The binder covered a stretch of β-sheet and adjoining loops on a bacterial DUF3224 domain-containing protein, a surface of aromatic and methionine side chains bordered by charged ones. The binder itself was a 63-residue, three-helix minibinder.

Target sequence: MMTRKSAFKITHWEEQDNEQWAGGKLTRTLATKEFTGELEGTAALEAIMLRLPGDDGVMSYVGVERIQCAIDGREGTFILTHHAEARRDERQATWKILPGSGTGGLTGIHGSGSITPDHDFILTYAFDEQ

Starting binder: SEEEEEARFFAAMRYFFVYDMVSGDQPEVLEEMEDLYQELLDGKISAKEFEKRLIEIMEKNFN

All structures and binding effects here were computed, not measured, so however plausible, they remain predictions.

Helix 1 supplied most of the starting contacts. The following loop lay along target F8, K9 and H119, and the binder's C-terminal end met target W13. Each step mutated the current lead and was compared with it. Residues belong to the binder unless identified as the target's.

## Step 1: E6Q, R14P, F16L, E31K

After E6Q, R14P, F16L and E31K, predicted affinity was lower, and no reliable binding pose emerged. E6 had touched target P53 and G54, R14 had formed a salt bridge with target E15, and F16 had rested on target R91. E31, in helix 2, had no regular partner. Proline disrupts helices, making R14P a plausible but unisolated cause.

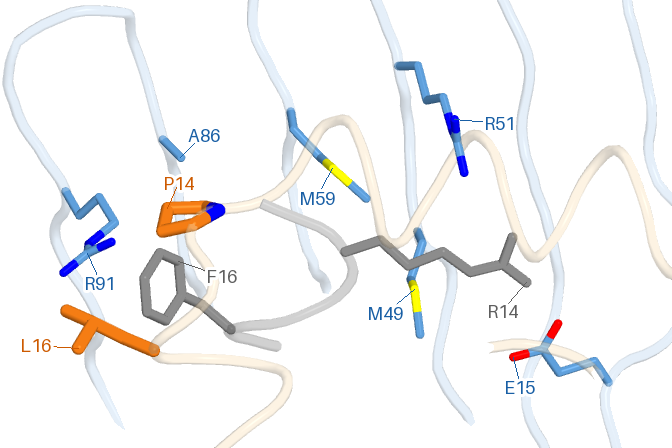
R14P and F16L, overlaid on the earlier pose near target E15, M49 and R91, with old side chains gray, new ones orange and target residues blue. These views use one predicted model apiece and draw its polar contacts as dashes; the text goes by what most predictions agree on, which may be fewer bonds.

## Step 2: E6V, F16I, F17H

The computed effect of E6V, F16I and F17H on binding was unfavorable, leaving the pose uncertain. F17 had lain against target M59, Y61 and A84. Histidine is smaller and more polar, so it may have suited that hydrophobic patch poorly.

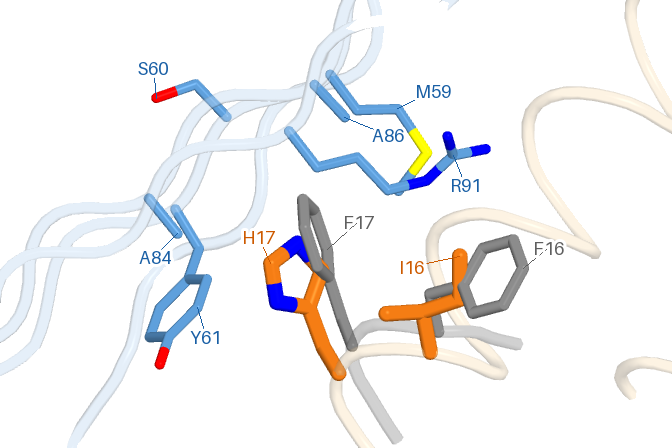
F17H and F16I near target M59, Y61, A84 and R91.

## Step 3: E6D, F10M, Y19F, E51K

For E6D, F10M, Y19F and E51K, predicted binding was lower, without a dependable pose. F10 had covered target R51, P53 and M59, while Y19 had met target H119. In helix 3, E51K replaced the salt-bridge partner of target R51 with a positive charge, possibly turning attraction into repulsion.

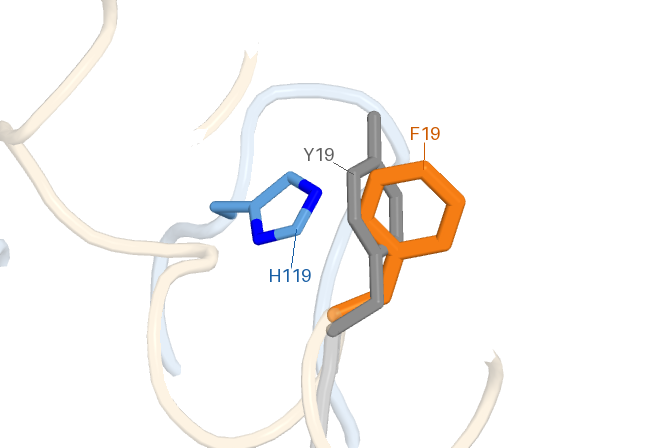
Y19F beside target H119, overlaid on the earlier pose.

## Step 4: M21A, E51N

With M21A and E51N, the modelled association seemed to deteriorate, and the binder's placement became unclear. M21, late in helix 1, had reached target W13, L45 and Y61. Alanine is probably too short to fill that space, and neutral asparagine cannot form a salt bridge. Either loss could have mattered.

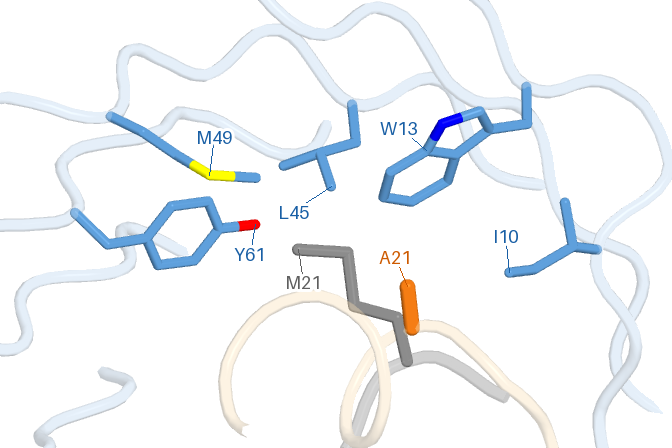
M21A near target W13, L45 and Y61, overlaid on the earlier pose.

## Step 5: F9M, F10Y, Y19Q, L30V

After F9M, F10Y, Y19Q and L30V, expected affinity was lower, again without a trustworthy pose. F9 had leaned on target A86 and R87, and both Y19 and helix 2's L30 on target H119. Losing two rings and shortening L30 may have thinned the packing, while F10Y added a hydroxyl beside target M59.

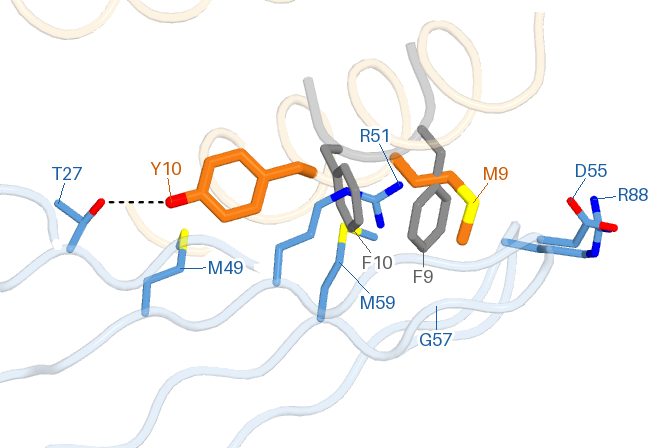
F10Y and F9M near target R51, G57, M59 and R88.

## Step 6: D20G, S23L, M58Y

D20G, S23L and M58Y had an unfavorable predicted effect, and no convincing pose was found. D20 had only grazed the target, loop residue S23 had hydrogen-bonded to the backbone of target F8, and M58 had touched target W13. Leucine may have crowded the loop, and glycine may have loosened the end of helix 1.

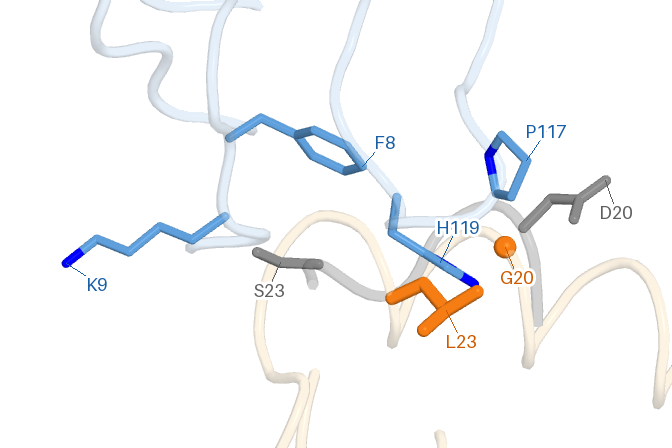
S23L and D20G near target F8, K9 and H119, overlaid on the earlier pose.

## Step 7: E6K, I55V

For E6K and I55V, predicted binding was roughly steady, so the starting design remained the current lead. K6 kept the backbone hydrogen bond to target G54 and touched target D55, but positions 6 and 10 both lost target P53. In helix 3, V55 brushed target E15 as lightly as isoleucine had.

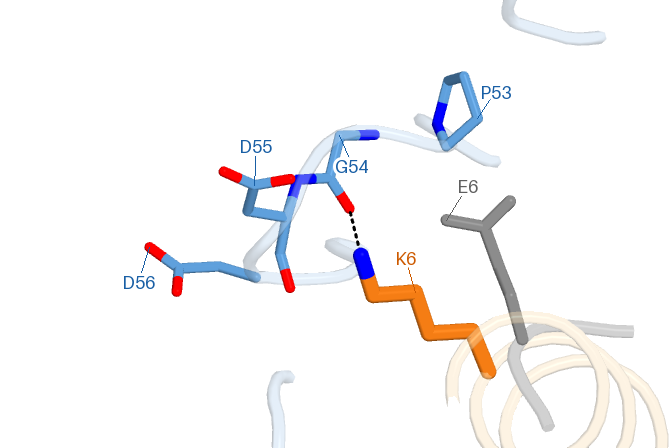
E6K beside target P53, G54 and D55.

## Step 8: E2K, E6Q, F16K

With E2K, E6Q and F16K, the modelled association seemed to improve, and all three were carried forward. Position 2, previously without a partner, formed a salt bridge with target D55. Q6 preserved the contacts with target P53 and G54, and K16 still lay against target R91, though M21 lost target Y61. Removing negative charge near this acidic target loop may have helped.

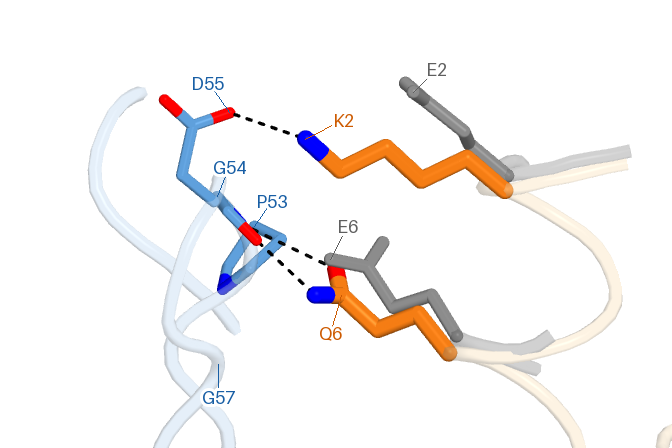
E6Q and E2K near target P53, G54 and D55.

## Step 9: S23G, D25G

After S23G and D25G, predicted affinity was higher, giving a new current lead. Position 23 gave up its hydrogen bond to target F8 and its packing on target K9, and position 25 remained marginal. However, G24 showed its backbone hydrogen bond with target H119 again, Q26 gained target K9, and M21 recovered target Y61. Glycine's flexibility may have let the loop settle against the target.

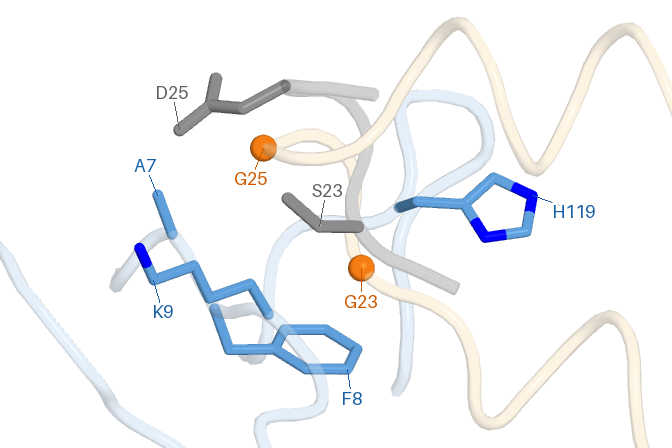
S23G and D25G near target A7, F8, K9 and H119.

## Step 10: F10W, I55F

The computed effect of F10W and I55F was unfavorable, and neither was kept. W10 gained packing and a backbone hydrogen bond with target L52 but left target G57 and M59. F55 only skimmed target E15, which I55 had packed against in the current lead. The larger side chains apparently fitted less well, despite the added bond.

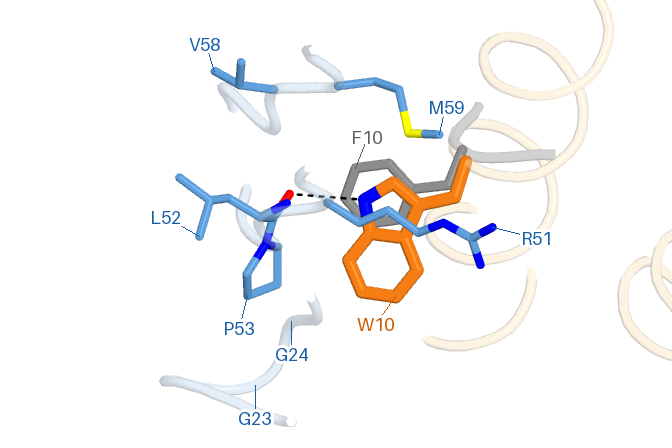
F10W near target R51, L52, P53 and M59.

## Step 11: D20E, G24E

For D20E and G24E, predicted binding was lower. E20 kept the salt bridge that D20 by then made with target R91 and added target I115. E24 retained the backbone bond to target H119 but brought negative charge near target D120, and M21 lost target Y61. Repulsion or reduced loop flexibility could have outweighed the added packing.

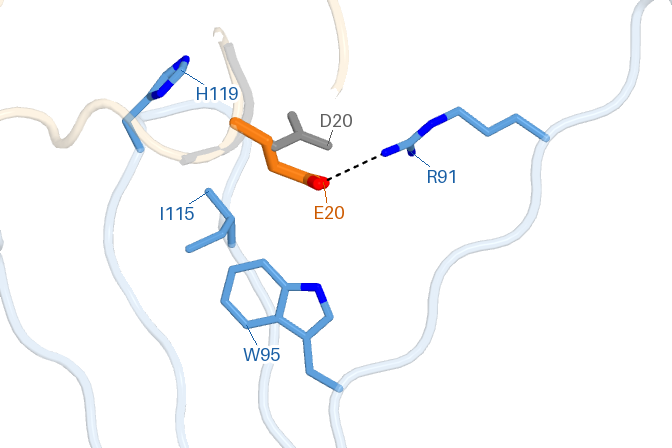
D20E near target R91, I115 and H119.

## Step 12: F10V, G23W

With F10V and G23W, the modelled association seemed to deteriorate sharply, and no credible pose remained. Valine probably could not span target R51, P53, G57 and M59 as F10 had. Tryptophan put great bulk where G23 had just skirted target F8 and H119.

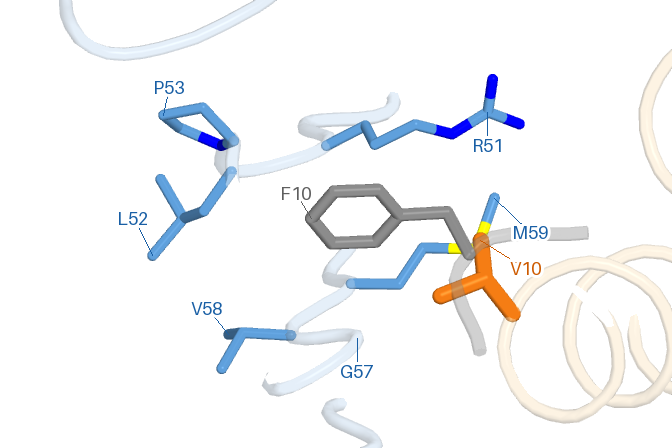
F10V near target R51, P53, G57 and M59.

## Step 13: R14Y, Q26N

After R14Y and Q26N, expected affinity was higher, and both joined the current lead. Y14 replaced the salt bridge to target E15 with a hydrogen bond, kept target M49 and added target M59. It also removed a positive charge beside target R51, so a neutral ring with a polar tip plausibly suited this mixed site. N26 kept its contacts and added packing on target I10. Elsewhere, F10 gained target L52 and M21 gained target M49, although K16 neared the like charge of target R91.

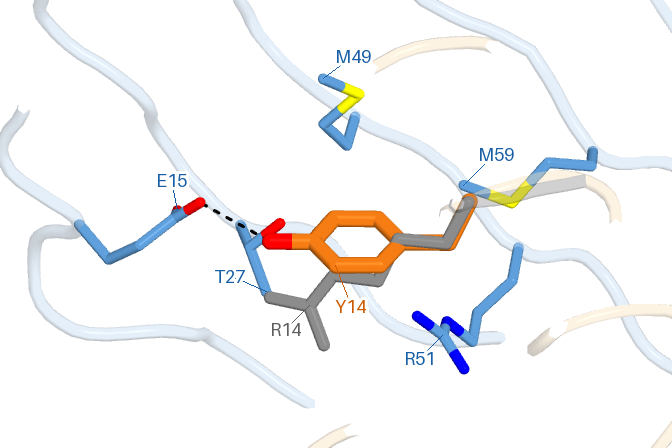
R14Y among target E15, M49, R51 and M59.

## Step 14: A12V, V18L, L41E, F62L

A12V, V18L, L41E and F62L had a favorable predicted effect, and all were retained. Positions 12 and 41 made no lasting target contact, while L18 touched target W13 as valine had. Near the C-terminus, L62 kept target I10 and W13, lost target H12, and shifted its backbone hydrogen bonding from target H12 to W13. I55 and E59 gained target W13 as M21 left it, and F9 gained target G57. Better enclosure of that tryptophan may explain the gain.

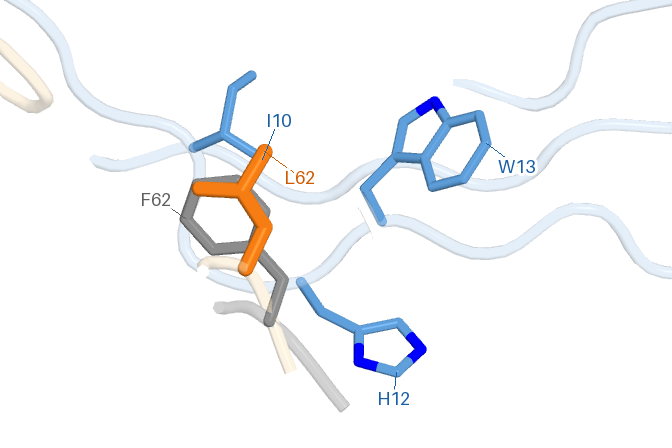
F62L beside target I10, H12 and W13.

## Step 15: F17T, G24Q, M58V

For F17T, G24Q and M58V, predicted binding was far lower. F17 had spanned target M59 to Y61, A84 to A86, and R91, whereas T17 reached only target Y61. Q24 gained a hydrogen bond to target D120 but lost the backbone bond to target F8. V58 still touched target W13, but I55 lost that contact and L62 its backbone bond there. Removing the central ring was probably the largest cost.

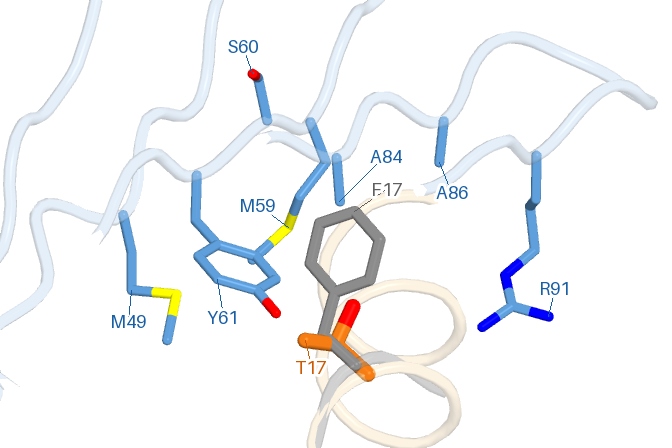
F17T near target M59, Y61, A84 and A86.

## Step 16: K2E, E5Q, F9Y

With K2E, E5Q and F9Y, the modelled association seemed to deteriorate greatly. F9 had nestled among target G57, V58 and A86 to R88, yet Y9 held no steady contact. Position 2 lost its faint contact with target D55, and position 5 remained unengaged. F10 also lost target M59, F17 target R91, and G24 its bond to target F8. The added hydroxyl or restored negative charge may have displaced helix 1.

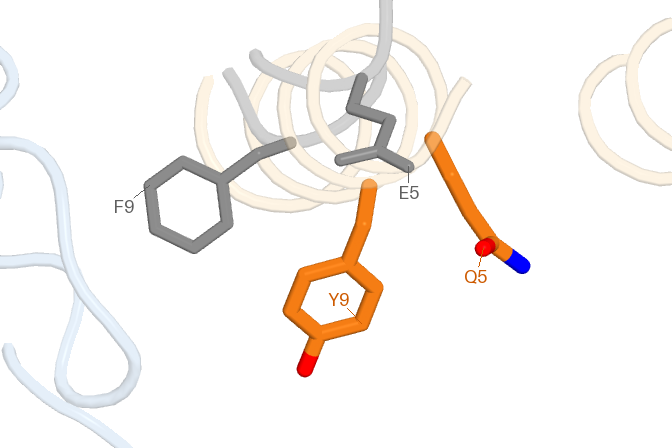
F9Y and E5Q, with the old binder overlaid on the new pose and no target residue near enough to draw.

## What the predictions favor

The design from step 14 was the best overall, with a confidently modelled interface and far better predicted binding than the start.

Final binder: SKEEEQARFFAVMYYKFLYDMVGGGNPEVLEEMEDLYQELEDGKISAKEFEKRLIEIMEKNLN

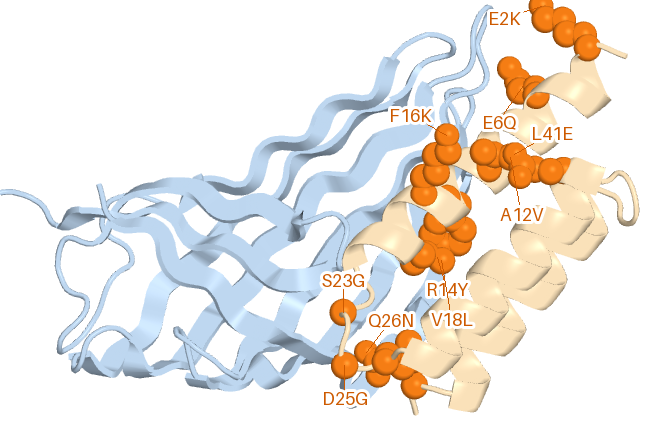
The final complex, with the target pale blue, the binder pale orange and side chains differing from the start as orange spheres.

Because mutations always came in groups, individual preferences remained inferences. The predictions favored phenylalanine at 9, 10 and 17, covering the surface around target M59 and A86, with methionine at 21 reaching target L45 and Y61. They also favored tyrosine at 14 beside target E15, and Y19 and L30 against target H119.

In the loop, they favored glycines at 23 to 25, allowing backbone bonds to target F8 and H119, followed by asparagine at 26. Around target W13, they favored the hydrophobic L18, I55, M58 and L62, and at the edges, acidic D20 and E51 facing target R91 and R51.

The changes to avoid, by these predictions, were proline within helix 1, replacement of the three phenylalanines, a short side chain at 21, bulk at 23 or 24, and negative charge near target D55 or D120.